A phenylalanine in a Lys-Pro-Phe loop marked this site on the putative chemotaxis protein CheY from Candidatus Nitrosarchaeum limnium. Beside it ran a helix bearing a greasy stripe edged with glutamates. The binder was a nanobody, and every structure and binding effect here was computed, not observed.

Target: MGITAIIIEDDYELCEVEKELLELNEIVVLAIGNNGQEAVELYQKFKPDIVLMDVRMPNYDGIYGIENIRKFDPKSKIIMITAESNDDTIQKINELKASALILKPFDAAKLFKTIDGLFSKTEI

Starting nanobody: QVQLVQSGGGLVQAGGSLRLSCAASVRDLLLYVLGWYRQAPGKQRELVADIKVRGRTNYADSGKGRFTISRDNAKNTVYLQMNRLKPEDTAVYYCHARDVMDKSERAWGQGTQVTVSS

Computed backbone of the complex, before any changes:
């Protein structure tokens, strides 16, 4: 069984990129959600190995998503994605102990290296 | 910054075919929506076809059924196959790339003339 993921992103074109990149690395995308509340719901339903989640989304954002997932799964592997490099946002994400943070724009190599880093210790 | 280099235009008789190619100087072409536009003298540049990251295509009515866009991500190249060409297809054709993650980043090829004689 390969690594499983959900994607939480409100930009349809970016969802397509993220899904393609994950699938090229043989990661199974179980579902796509568009806000932080859907992130919680889909996480509970599918129990993915990783969550790829944008920080800024309408209504319930990625901060809401990670906070609420971590309430019942403190070991969840959550990769946060953001276009913002401001100190307040980055500090908040670090305080929530996201498994990784990726700044947009990113390429396939950055994404694969990040994911590999979350699982590479079990491969040694 | 993406650089796009086109090839494949020229003069062709009505009813003929041409294949346009556009090579991109990027590490990862799959991050881009790719397309072909054209501009006839005195007209605005118009979309001919585009192809999304996962291969979904969109065609303008003027070329639907005759033109095929494709991408080869391993070669960083996008193609436009144009069949059953008509004199009204005469234009300068431009390759276009748009970064999905950075909405302000787009690039155009240098343009190539396609001339269809009757």
């Amino acid at each position: 069984m390969g690594i499983t993921a959900i994607i939480i992103e409100d930009d349809y074109e970016l969802c397509e990129v993220e899904k393609e990149l994950l699938e090229l690395n043989e990661i199974v995308v179980l579902a796509i959600g568009n806000n932080g509340q859907e992130a919680v719901e889909l996480y509970q339903k599918f129990k993915p190995d990783i969550v790829l989640m944008d920080v800024r989304m309408p209504n319930y954002d990625g901060i809401y998503g990670i906070e609420n997932i971590r309430k019942f799964d403190p070991k969840s592997k959550i990769i946060m994605i953001t276009a913002e490099s401001n100190d307040d946002t980055i500090q908040k994400i670090n305080e929530l102990k996201a498994s990784a943070l990726i700044l947009k724009p990113f390429d396939a190599a950055k994404l694969f290296k990040t994911i590999d880093g979350l699982f590479s210790k079990t491969e040694i | 910054q993406v650089q796009l280099v086109q090839s494949g235009g020229g003069l062709v008789q009505a009813g003929g075919s041409l294949r346009l190619s556009c090579a991109a100087s990027v590490r990862d072409l799959l991050l881009y929506v790719l397309g072909w536009y054209r501009q006839a003298p005195g007209k605005q540049r118009e979309l001919v076809a585009d192809i999304k990251v996962r291969g979904r295509t969109n065609y303008a009515d003027s070329g639907k059924g005759r033109f095929t866009i494709s991408r080869d991500n391993a070669k960083n190249t996008v193609y436009l196959q144009m069949n059953r060409l008509k004199p009204e297809d005469t234009a300068v054709y431009y390759c276009h790339a748009r970064d999905v993650m950075d909405k302000s980043e787009r690039a155009w090829g240098q343009g190539t003339q396609v001339t269809v004689s009757s």

Numbering is sequential along each chain, not an antibody scheme, and edits always refer to the binder. Initially, binder L30 (CDR1), V53 (CDR2), and V100 and M101 (CDR3) covered the hydrophobic patch, while R54 and R98 paired with target glutamates.

## Variant 1: D28→E, L31→F

Upon D28→E and L31→F, the complex was predicted to form more readily. Both CDR1 residues had only grazed the target. The longer E28 hydrogen-bonded to target A108's backbone, and F31 packed against target V17, L21 and D107. Added reach plausibly helped either or both, and this became the current lead.

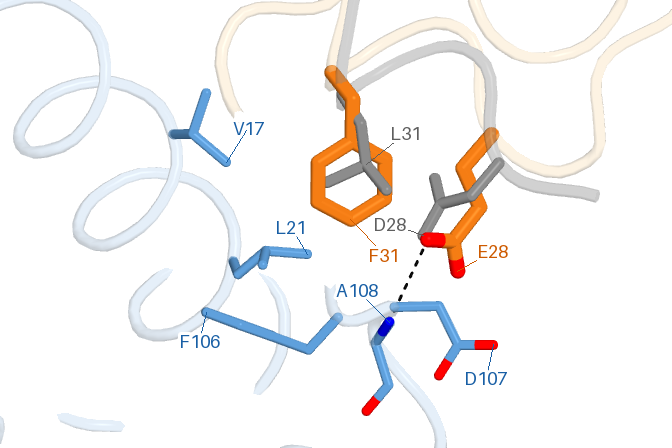
L31→F and D28→E near target V17, L21, F106, D107 and A108, with old side chains gray, new ones orange and target residues blue. These views use one predicted model apiece and draw its polar contacts as dashes; a bond that most other predictions lack is treated as absent in the text.

## Variant 2: E28→K, V100→D

E28→K with V100→D sharply reduced predicted binding relative to the current lead, leaving no reliable pose. Binder V100 had nestled against target E13, L14 and V17, probably a hostile spot for a carboxylate, though losing E28's hydrogen bond may also have mattered.

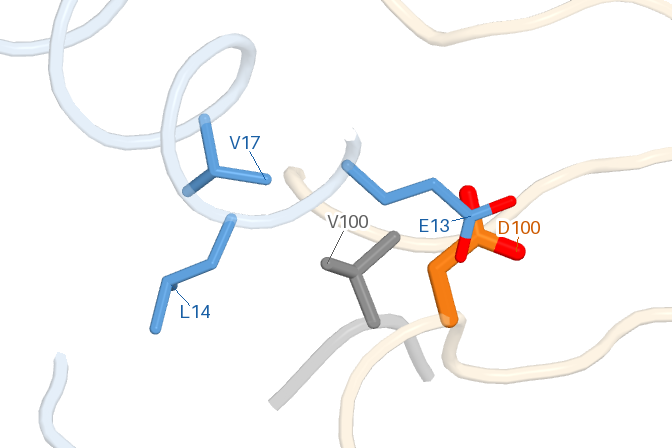
V100→D, overlaid on the earlier pose, with target E13, L14 and V17.

## Variant 3: R27→E, L30→S

R27→E and L30→S made a far poorer predicted binder, with no convincing placement. Serine likely gave up leucine's packing on target E20 and L21, while glutamate risked repelling target D107.

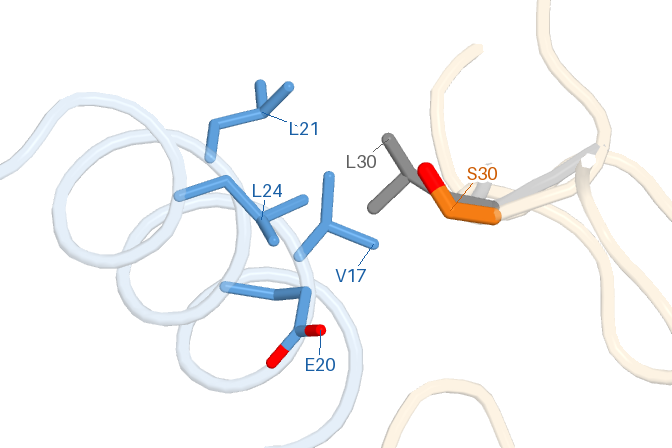
L30→S, overlaid on the earlier pose, with target E20 and L21.

## Variant 4: F31→L, V100→K

F31→L plus V100→K yielded a much looser modelled grip and no trustworthy pose. The ring was gone, and lysine may have suited the greasy spot at target L14 and V17 poorly, despite target E13 nearby.

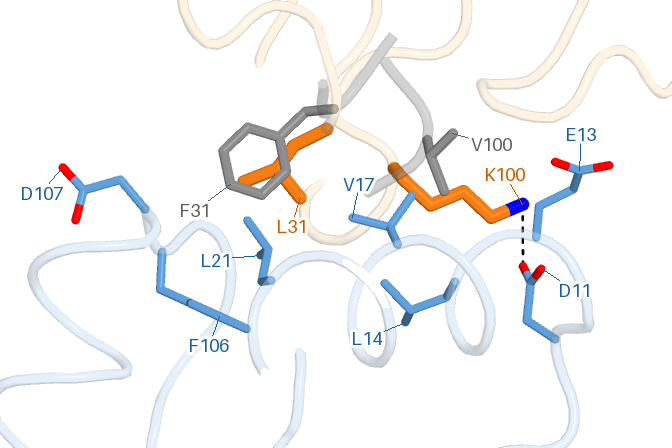
V100→K and F31→L with target E13, L14, V17 and L21.

## Variant 5: F31→L, R98→E

Predicted affinity following F31→L and R98→E turned out far lower, and the binder found no dependable position. Besides the lost ring, reversing this CDR3 charge presumably replaced a salt bridge to target E13 with repulsion.

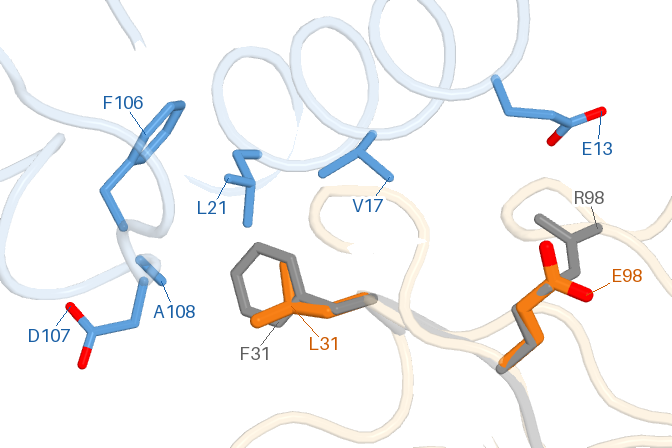
F31→L and R98→E with target E13, V17 and L21.

## Variant 6: D102→N, K103→E

With D102→N and K103→E, the modelled complex formed much less readily, and its geometry was uncertain. In CDR3, D102 had lacked a steady partner, whereas the current lead's K103 bridged target D11 and E13, making the charge reversal the likelier cause.

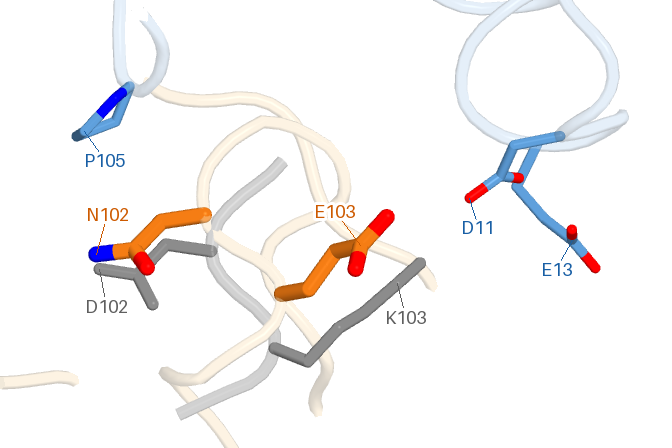
K103→E and D102→N with target D11, E13 and P105.

## Variant 7: L30→I, F31→H

L30→I with F31→H reduced predicted binding. Binder I30 traded target L21 for L24, and the smaller, more polar H31 kept only target V17. Elsewhere, binder M101 slid from target L14 and P105 toward V17 and L21, and K103 lost target E13. Binder R56 gained a hydrogen bond to target Y12, apparently too little compensation.

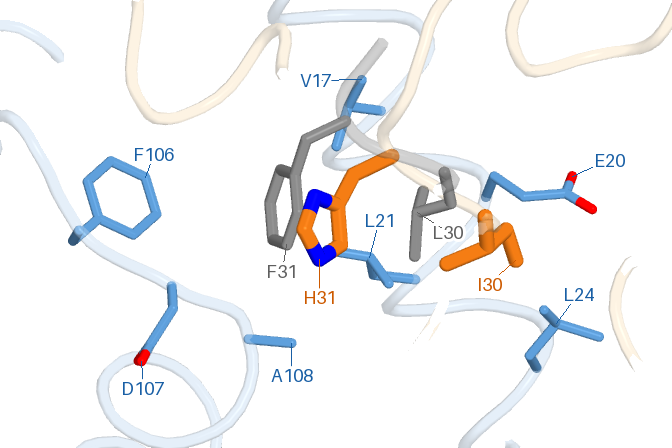
L30→I and F31→H with target V17, E20, L21 and L24.

## Variant 8: F31→L, D102→L

F31→L and D102→L made a poorer predicted binder. Binder L102 found new packing on target P105, but L31 no longer reached target V17, which may have outweighed the gain.

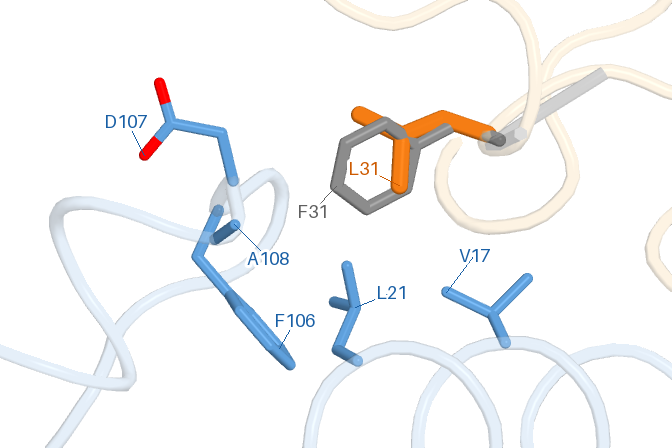
F31→L with target V17, L21 and D107.

## Variant 9: L30→I

L30→I alone yielded a firmer predicted grip and became the current lead. Isoleucine touched target E20 and L21 just as leucine had, so the contacts did not explain the gain. The result did point to histidine as variant 7's problem.

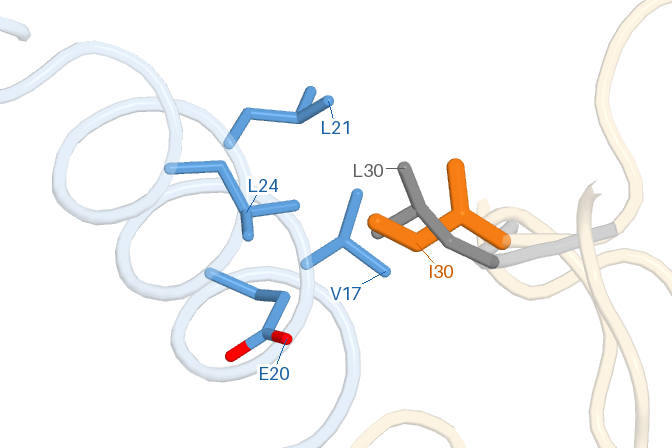
L30→I with target E20 and L21.

## Variant 10: D99→A, E105→A

Computed affinity following D99→A and E105→A turned out higher, and both were carried forward. Neither CDR3 position touched the target steadily, before or after. Shedding negative charge near an acidic surface may have helped, as might a change in loop shape.

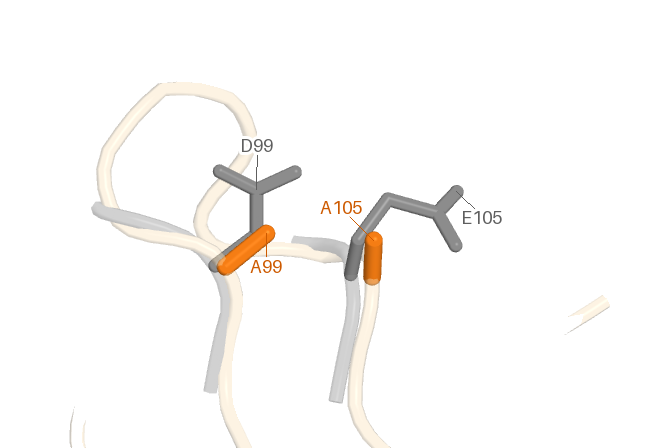
D99→A and E105→A, with no target residue close enough to draw.

## Variant 11: E28→Y, M101→E

Upon E28→Y and M101→E, the complex was predicted to form far less readily. Binder Y28 packed on target A108 but lacked the hydrogen bond. Binder E101 still lay against target L14, P105 and F106, probably a costly place for a charge, and lost target K104. Binder R54 also stopped packing on target E20.

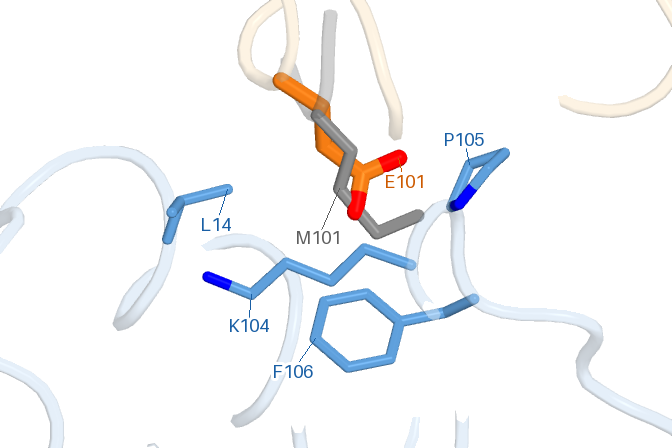
M101→E with target L14, K104, P105 and F106.

## Variant 12: K52→R, R106→E

K52→R with R106→E did essentially nothing to predicted binding, and neither was kept. In CDR2, lysine had only brushed target E16, whereas arginine salt-bridged it, hydrogen-bonded to target Y12 and packed on both. Binder position 106 had no steady partner either way.

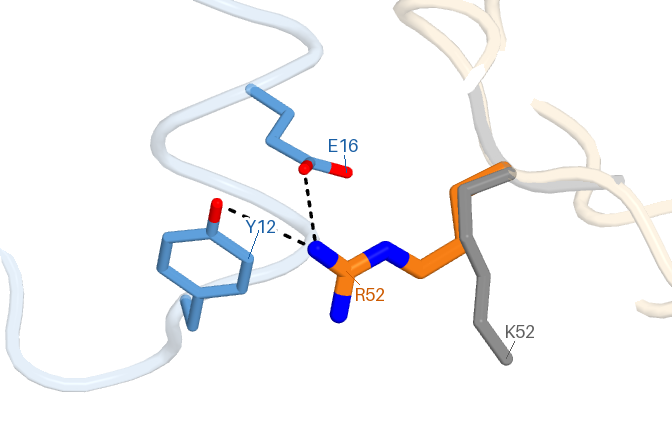
K52→R with target Y12 and E16.

## Variant 13: R27→Q, R54→D

R27→Q and R54→D made a much poorer predicted binder, without a credible pose. In the current lead, R27 paired with target D107, and R54 with target E20 and E23 despite target K19 nearby. Both edits removed those positive charges, and aspartate likely added repulsion.

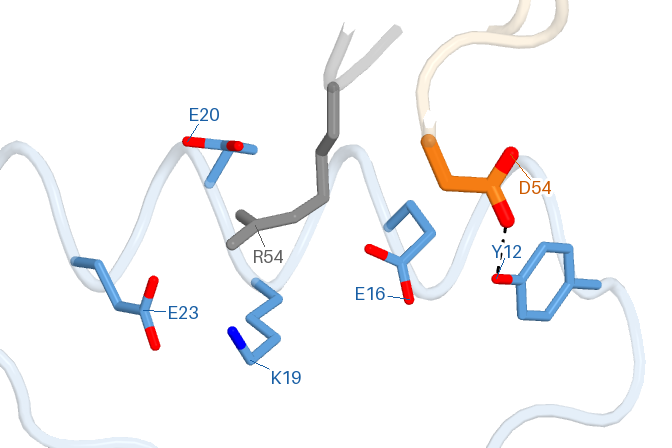
R54→D with target K19, E20 and E23.

## Variant 14: I30→V, V33→L

I30→V plus V33→L yielded a looser predicted grip. The shorter V30 lost target L21. In CDR1, L33 packed on target E13, which valine had hardly reached, while binder K103 lost both salt bridges, perhaps through crowding.

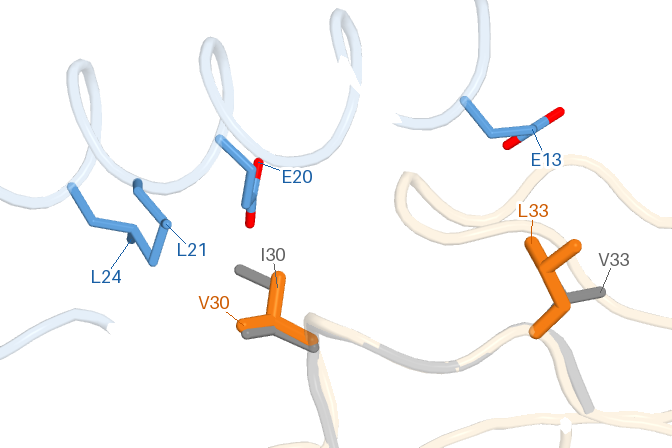
I30→V and V33→L with target E13, E20 and L21.

## Variant 15: F31→V, R98→H

Predicted affinity following F31→V and R98→H turned out far lower, with no settled pose. Valine was probably too small to replace a ring that by now also touched target F106. Histidine, short and mostly neutral, was a poor substitute in the salt bridge to target E13.

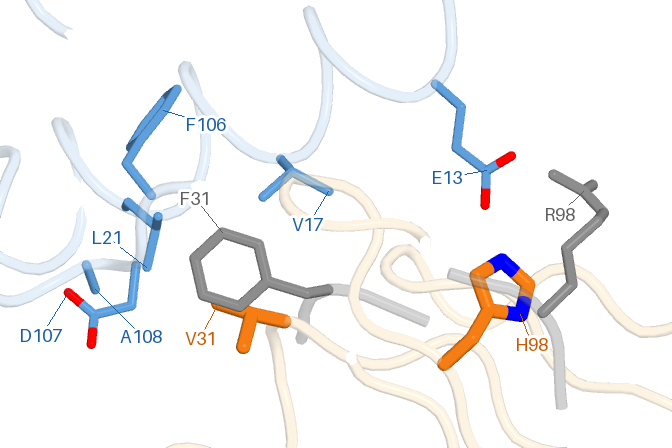
F31→V and R98→H with target E13, V17, L21 and F106.

## Variant 16: K52→R

Upon K52→R alone, the modelled complex formed about as readily, and the current lead stayed. The contacts with target Y12 and E16 reappeared, so R106→E had apparently not masked a benefit. Exposed polar contacts often only repay the cost of displacing water.

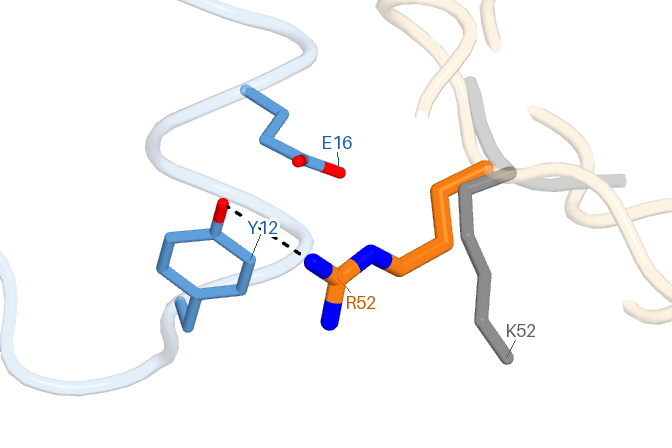
K52→R with target Y12 and E16.

## Variant 17: F31→L, K103→D

F31→L with K103→D reduced predicted binding. Binder L31 kept only target D107, and D103 lost the bridges to target D11 and E13, so both hydrophobic and charged contacts suffered. Binder M101 also left target K104, although E28 gained packing on target A108.

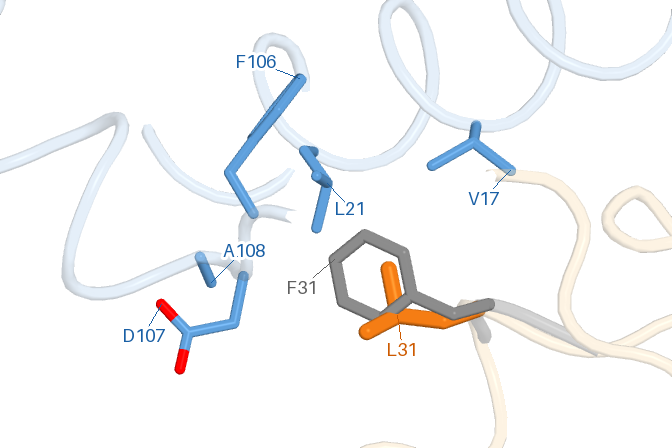
F31→L with target V17, L21, F106 and D107.

## Variant 18: F31→K, R54→H

F31→K and R54→H made a far poorer predicted binder that could not be placed with confidence. Lysine brought charge to the hydrophobic patch, and histidine probably could not sustain the bridges to target E20 and E23.

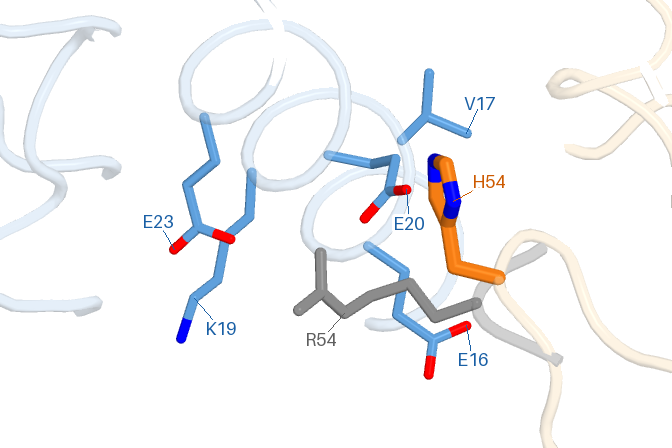
R54→H, overlaid on the earlier pose, with target K19, E20 and E23.

## What the target wanted

The best design was variant 10, carrying D28→E, L30→I, L31→F, D99→A and E105→A. It was predicted to bind far better than the start, with moderate confidence in the interface.

Final nanobody: QVQLVQSGGGLVQAGGSLRLSCAASVRELIFYVLGWYRQAPGKQRELVADIKVRGRTNYADSGKGRFTISRDNAKNTVYLQMNRLKPEDTAVYYCHARAVMDKSARAWGQGTQVTVSS

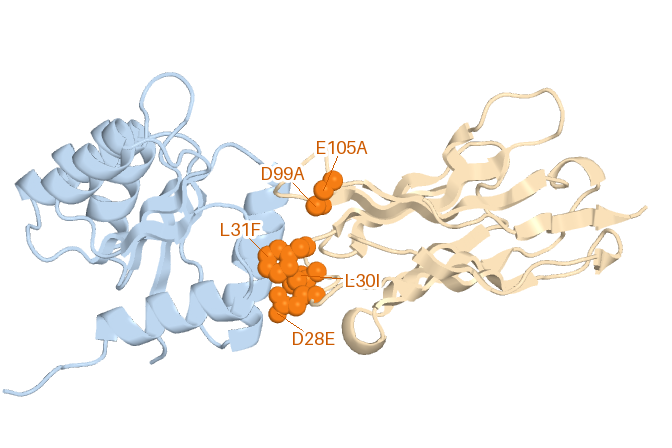
The final complex, with the target pale blue, the binder pale orange and side chains differing from the start as orange spheres.

The predictions favored hydrophobic side chains over target L14, V17, L21, P105 and F106: isoleucine at binder position 30, an aromatic phenylalanine at 31, and the original V53, V100 and M101. Around that core they favored long, positive side chains, with binder R27 facing target D107, R54 facing E20 and E23, R98 facing E13, and K103 facing D11 and E13. Binder E28 added a hydrogen bond to the target backbone, and alanines together outdid the acids at binder positions 99 and 105.

They argued against charging the core, shrinking binder positions 30 or 31, and neutralizing or reversing those positive charges, while extra contacts at 52 bought nothing. Most edits came in pairs, so these patterns were better supported than any one residue's share.